How can a binder cover exposed aromatic and aliphatic side chains while accommodating the polar and charged groups around them? That is the problem posed by this site on a response regulator from Bacillales.

Target sequence: MSECWRVLIADDEPWIREGIRDAVSWERYQMSVSAEAENGEEAFELALKHGIDLLIVDLNMPIVNGITLMKKLRGALPQCRFVIVTGYDQFAYAQEAIRLNVDDYLLKPVDPAHLEQVLEKISLSLAAEKRSSASKSLPSSIFNKTSAF

Starting minibinder, 92 residues: MSRSRRRFEVRRFENTVEEASGMYEDIRRAARLQGDEAEEEFFDLFDDVMDAYEELRAAPPGDEQDAALEEAVRILKKFIRFAARALKAAAQ

Co-folded model of the target and the binder:
Amino acid sequence: MSECWRVLIADDEPWIREGIRDAVSWERYQMSVSAEAENGEEAFELALKHGIDLLIVDLNMPIVNGITLMKKLRGALPQCRFVIVTGYDQFAYAQEAIRLNVDDYLLKPVDPAHLEQVLEKISLSLAAEKRSSASKSLPSSIFNKTSAF
Amino acid sequence: MSRSRRRFEVRRFENTVEEASGMYEDIRRAARLQGDEAEEEFFDLFDDVMDAYEELRAAPPGDEQDAALEEAVRILKKFIRFAARALKAAAQ
């Protein structure tokens, strides 16, 4: 059976998390919401516990904010994808968020159609990375060397 | 909207405009890297934000101020979406 990409939703407002969770059909993108967190400390622990592939994160969270969370996860889960969903008043952090190579930056309230477009792009990218990793033991650009696994 | 909630939301808007103004040149340069048309859109959207800010400041307290705030936030969100996209493209 194919496994789903594991999603964590981190936002301190439960109605925001519910809105994101209910906005899309996650299985359409080979994804499953594996955990939800209400602060950055909880989100970090759950991301490691579940081996998260995609973090959907608010920047303004108590204890550990979204920027700090993403910095920690970049070290611990370097393949994890980041999508920011946050309030317009957190724009001061936009450049730092972008330097963390986030996949997208969305403003609340989230448009479901836009979230679906983002998830489709991420799903295709994750699948492409998995196929590439599974097929490579040597770069195909090395013309005098070939091996198979 | 209550009077204290309105004052909070106005301050929230004003603070965000100040932060965006501090990033003016960074956003302008990022838009310029995408072309002349994107830089022109930057100028238009930022002018719209400043116009909305002036209209908010001029609005009488109460329903007129609430309407001006709602419109100003809508305009600021449009600018922020543009700015985030431009900054992301320039970082690629």
């Amino acid at each position: 059976m194919s496994e789903c990409w594991r999603v964590l939703i981190a936002d301190d407002e439960p109605w925001i998390r519910e809105g994101i969770r209910d906005a899309v059909s996650w299985e359409r993108y080979q994804m499953s919401v594996s955990a939800e967190a209400e602060n950055g400390e909880e989100a970090f622990e759950l991301a490691l516990k579940h081996g998260i592939d995609l973090l959907i994160v608010d920047l303004n969270m108590p204890i550990v904010n979204g920027i700090t969370l993403m910095k920690k996860l970049r070290g611990a889960l370097p393949q994890c994808r980041f999508v920011i969903v946050t309030g317009y008043d957190q724009f001061a952090y936009a450049q730092e968020a972008i330097r963390l190579n986030v996949d997208d930056y969305l403003l609340k309230p989230v448009d479901p159609a836009h979230l679906e477009q983002v998830l489709e792009k991420i799903s295709l990218s994750l699948a492409a990375e998995k196929r590439s990793s599974a097929s490579k033991s040597l770069p195909s650009s090395i013309f005098n060397k070939t091996s198979a696994f | 909207m209550s009077r204290s909630r309105r004052r909070f939301e106005v301050r929230r808007f004003e603070n965000t405009v100040e932060e965006a103004s501090g990033m003016y040149e960074d956003i302008r340069r990022a838009a310029r890297l995408q072309g002349d048309e994107a830089e022109e859109e930057f100028f238009d959207l930022f002018d719209d934000v400043m116009d909305a800010y002036e209209e908010l400041r001029a609005a009488p307290p109460g329903d007129e101020q609430d309407a001006a705030l709602e419109e100003a936030v809508r305009i600021l969100k449009k600018f922020i979406r543009f700015a985030a996209r431009a900054l992301k493209a320039a970082a690629q």

Every structure and every effect on binding described here is computed, and none is measured.

At the start, binder helices 1 and 3 lie across the target's Tyr88 and Phe91. Helix 1 also reaches target Asp89, Ala92 and Gln95, while helix 3 extends to Ile98 and a strand bearing Tyr105 and Leu107. Each design makes one substitution in the running best, initially this starting binder.

What does F43E do in binder helix 2? It brings a predicted gain and is carried forward. Neither phenylalanine nor glutamate makes lasting contact with the target here, so the contacts do not explain the improvement.

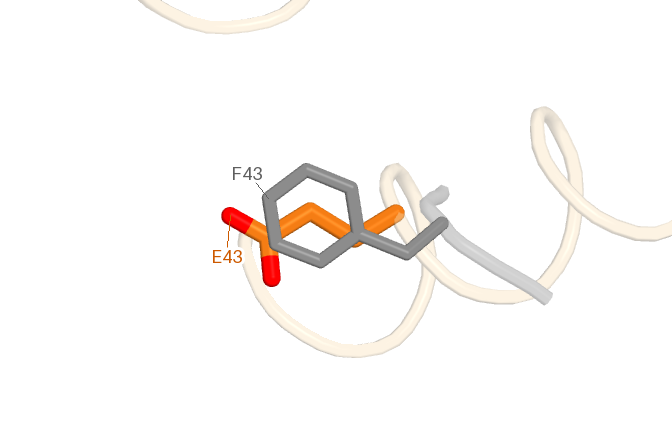
The binder's F43E substitution, with the old side chain gray and the new one orange; target residues, blue in close-ups, are too distant to appear. Here and below, any dashes link polar atoms that lie close in one sampled model; the discussion ignores those that don't recur across predictions.

How does M23E in helix 1 fare? The design ranks far worse. Binder Met23 lies against target Phe91 and Gln95. Glutamate keeps both neighbours and adds a hydrogen bond to Gln95, but binder Glu19 leaves target Ala92 and binder Lys88 leaves target Asp103. Partly burying a charge beside an aromatic ring probably costs more than the hydrogen bond returns.

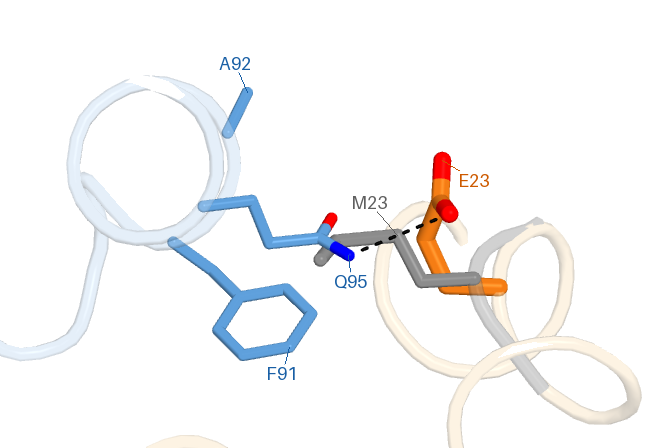
M23E beside target Phe91, Ala92 and Gln95.

What follows from R57Q in helix 2? The ranking is essentially unchanged, and Arg57 stays. Neither side chain steadily engages the target, which is consistent with this charge mattering little to the interface.

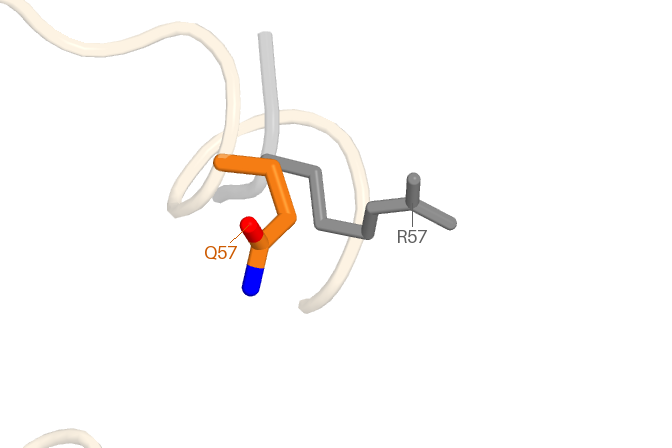
R57Q, with no target residue near enough to draw.

What is the effect of R12I in helix 1? It gives a large predicted loss. Binder Arg12 rests against target Tyr88 and Asp89 and forms a salt bridge with the latter. With isoleucine, the binder cannot be placed reliably. A short, branched hydrocarbon plausibly lacks the reach and positive charge that suit this acidic spot.

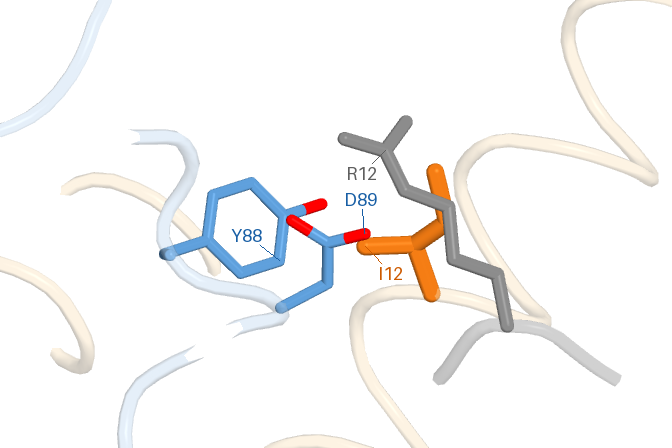
R12I with target Tyr88 and Asp89.

Where does D26E, also in helix 1, rank? Far below the running best. Binder Asp26 touches and hydrogen-bonds to target Gln95. Glutamate retains the bond and adds a salt bridge to target Arg99, yet binder Ala20 loses target Phe91 and binder Leu87 loses Gln95. The extra methylene may shift the helices, trading close packing for an ion pair.

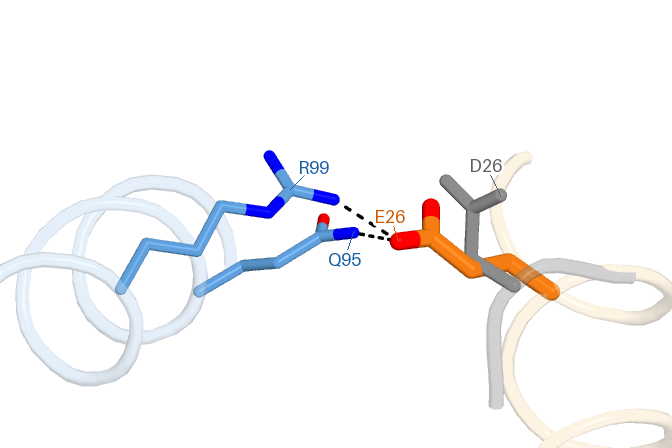
D26E with target Gln95 and Arg99.

What happens with K88I near the end of helix 3? The predicted effect is negative. Binder Lys88 touches target Asp103, whereas isoleucine meets Ile98, Val102 and Asp104. Helix 3 gains other contacts, including a salt bridge from binder Arg85 to target Asp104, but helix 1 gives up packing at target Phe91, Ala92 and Gln95. One helix appears to settle in at the other's expense.

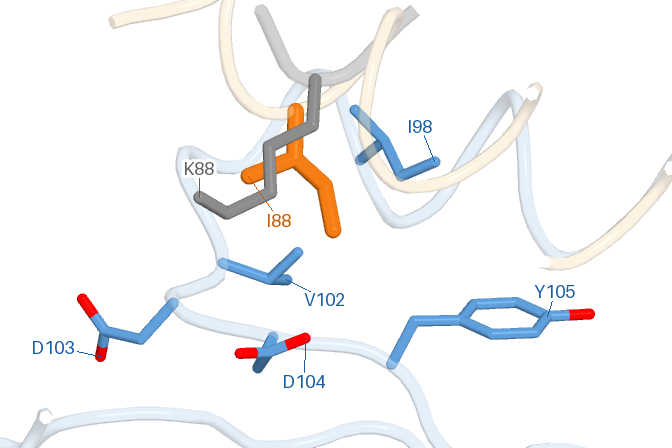
K88I among target Ile98, Val102, Asp103, Asp104 and Tyr105.

How does R12K compare? It ranks better and joins F43E in the running best. Like arginine, binder Lys12 lies along target Tyr88 and Asp89, although the salt bridge is gone. Taken with the isoleucine result, this suggests that a long, flexible, positive side chain matters more than that particular bridge. The contacts do not show why lysine surpasses arginine.

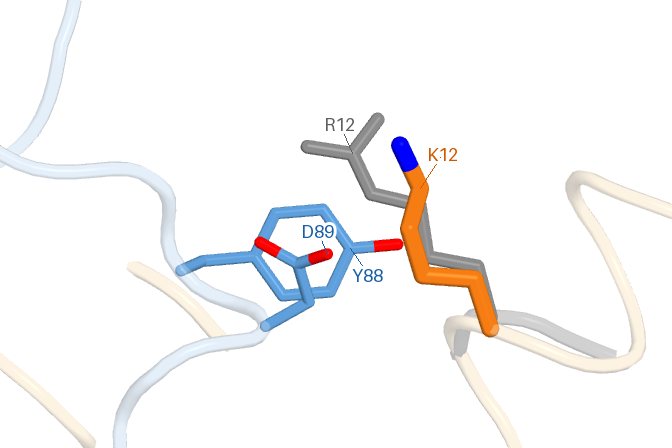
R12K beside target Tyr88 and Asp89.

What comes of L87I in helix 3? The predicted loss is large. Binder Leu87 sits against target Gln95 and Ile98; isoleucine keeps these and adds Arg99. On helix 1, Met23 picks up target Ala92, but Asp26 loses both its hydrogen bond and its packing with target Gln95. Branching nearer the backbone may alter how the helices meet this glutamine.

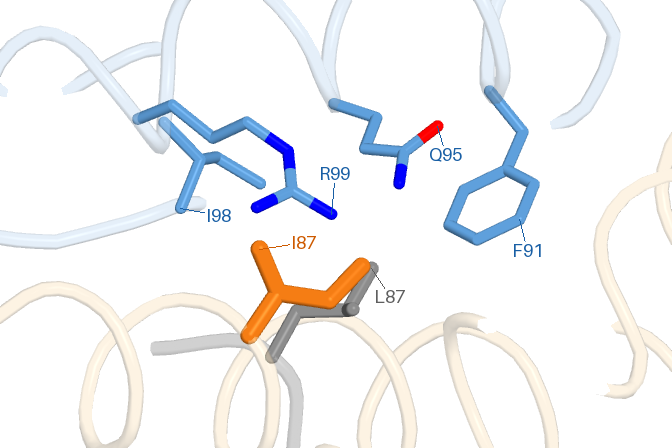
L87I with target Phe91, Gln95, Ile98 and Arg99.

And I80A, in the same helix? This design ranks far worse. Binder Ile80 spans target Tyr88, Phe91 and Leu107, while alanine reaches only Phe91. Binder Asp26 also loses its packing against target Gln95. The smaller side chain probably leaves a hollow in the hydrophobic centre of the interface.

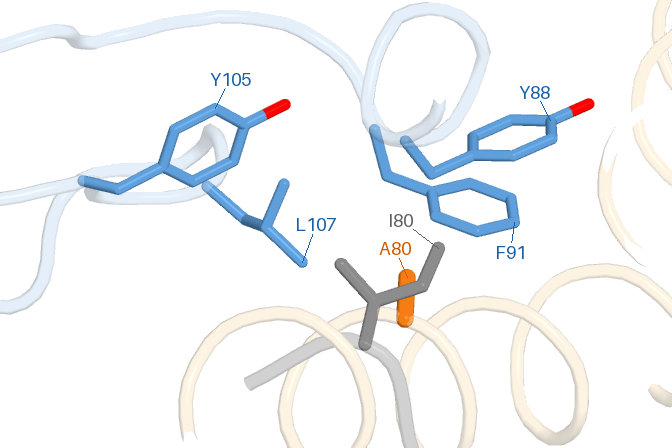
I80A amid target Tyr88, Phe91, Tyr105 and Leu107.

What does M23Q do? The predicted effect is about neutral, so the binder keeps Met23. Glutamine preserves methionine's contacts with target Phe91 and Gln95 and adds hydrogen bonds to Gln95 and the Phe91 backbone. These may just repay the cost of taking an amide out of water. Since glutamine resembles glutamate in shape, charge is the likely reason M23E fares so differently.

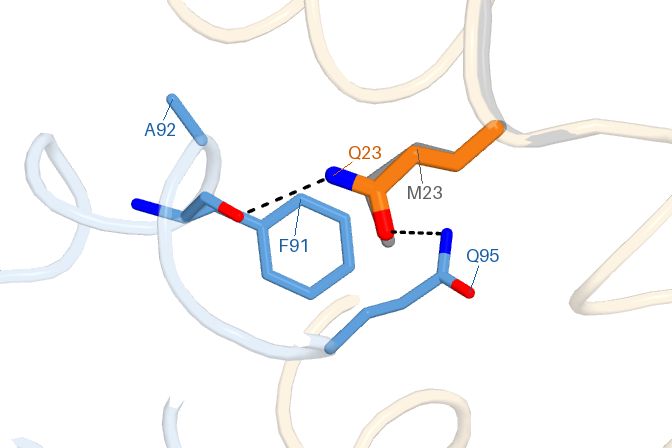
M23Q with target Phe91, Ala92 and Gln95.

How does the design respond to E19D in helix 1? There is a predicted gain, and the substitution enters the running best. Both Glu19 and Asp19 on the binder touch target Ala92. The shorter acid may fit more easily against that small side chain, but the unchanged contact leaves the cause open.

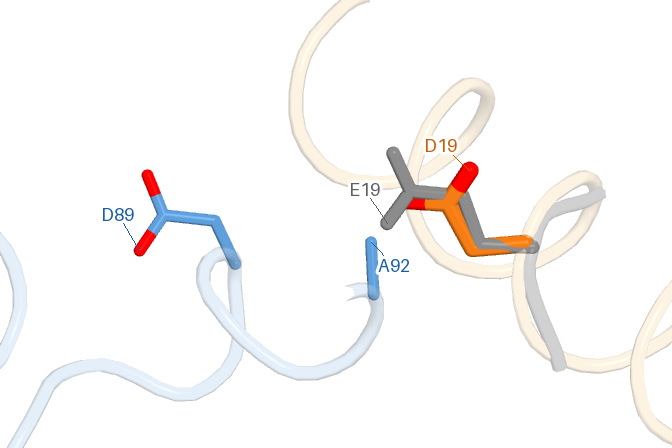
E19D near target Asp89 and Ala92.

What about F13N, earlier in helix 1? The predicted effect is strongly negative. Binder Phe13 only grazes target Tyr88, yet asparagine leaves the complex without a dependable arrangement. So slight a contact hardly explains this; the ring may instead support the binder's own fold.

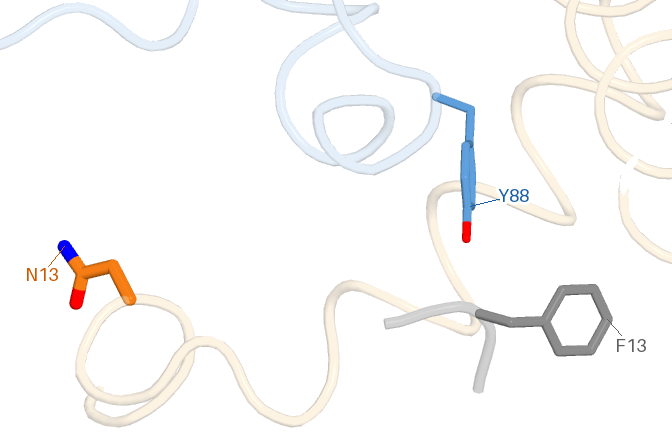
F13N near target Tyr88, with the variant overlaid on the earlier design's pose.

Where does A20Y in helix 1 leave the design? It ranks far worse. The methyl group of binder Ala20 sits against target Phe91, and with tyrosine the binding geometry becomes uncertain. There is probably too little room for another ring.

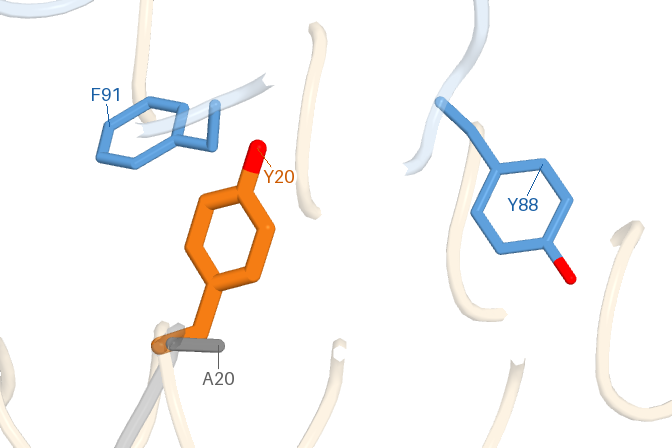
A20Y with target Tyr88 and Phe91.

What results from K77S in helix 3? A large predicted loss follows. Binder Lys77 lies against target Tyr88 and Leu107, which serine scarcely reaches. A backbone hydrogen bond appears between binder Phe13 and Tyr88, but binder Asp19 and Asp26 lose packing with target Ala92 and Gln95, respectively. Lysine's methylene chain seems to serve as hydrophobic surface here.

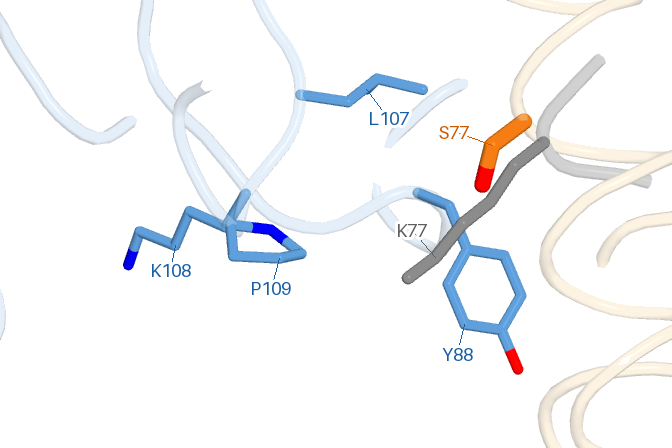
K77S with target Tyr88, Leu107, Lys108 and Pro109.

How does V73D, a turn away, perform? It falls far below the running best. Binder Val73 contacts target Tyr88, whereas the aspartate design has no trustworthy placement. A carboxylate is presumably a poor replacement for nonpolar cover on this ring.

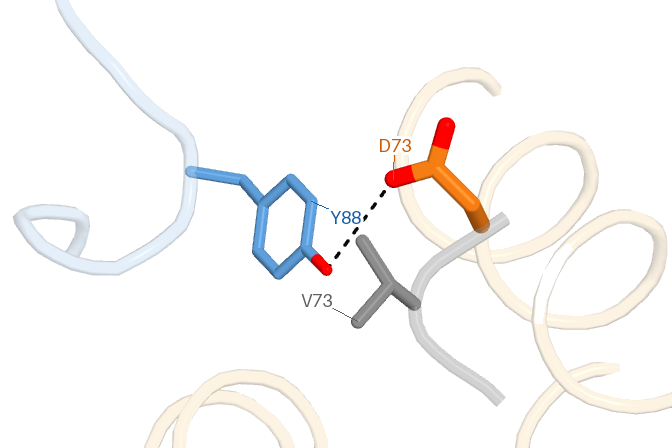
V73D beside target Tyr88.

What does A20R bring? The predicted loss is large. Unlike alanine against target Phe91, binder Arg20 finds no stable partner on the target. Binder Ala84 and Leu87 now touch Phe91, Met23 replaces Asp19 at target Ala92, and Asp26 lets go of target Gln95. As with tyrosine, bulk is the likely problem, here apparently forcing the interface to rearrange.

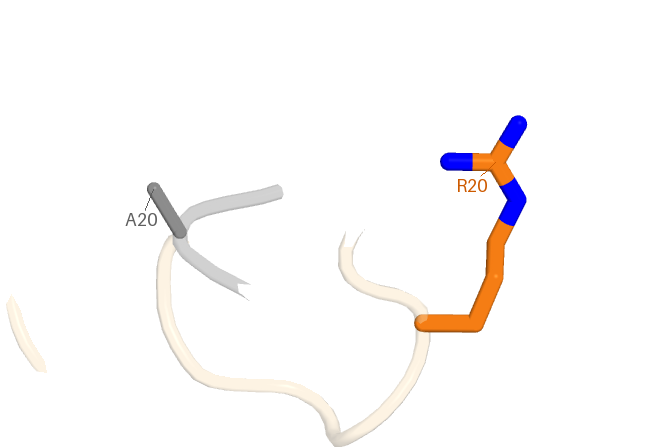
A20R, with the old binder overlaid on the new pose and no target residue near enough to draw.

The best design overall is F43E+R12K+E19D, which ranks far better than the start and has a confidently predicted interface.

Final sequence: MSRSRRRFEVRKFENTVEDASGMYEDIRRAARLQGDEAEEEFEDLFDDVMDAYEELRAAPPGDEQDAALEEAVRILKKFIRFAARALKAAAQ

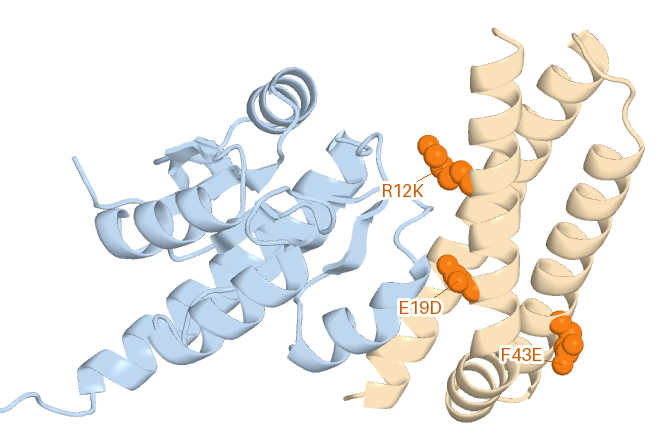
The final complex, with the target pale blue, the binder pale orange and the side chains of F43E+R12K+E19D as orange spheres.

For this target, the predictions favor closely fitted nonpolar cover over its Tyr88, Phe91 and Leu107. On the binder, that means a substantial hydrophobic residue at position 80, valine at 73, lysine's long chain at 77 and a small residue at 20. Position 23 accepts uncharged methionine or glutamine. Around this centre, they favor binder Lys12 beside target Asp89, Asp19 against target Ala92, Asp26 and Leu87 at target Gln95, and Lys88 by target Asp103. Binder Phe13 and Glu43 are also preferred, despite little or no steady target contact.

The predictions argue against acids at binder positions 23 and 73, bulk at 20, and short side chains at 12, 77 and 80. Even conservative substitutions near target Gln95 call for caution, because a new contact may not make up for the packing it disturbs.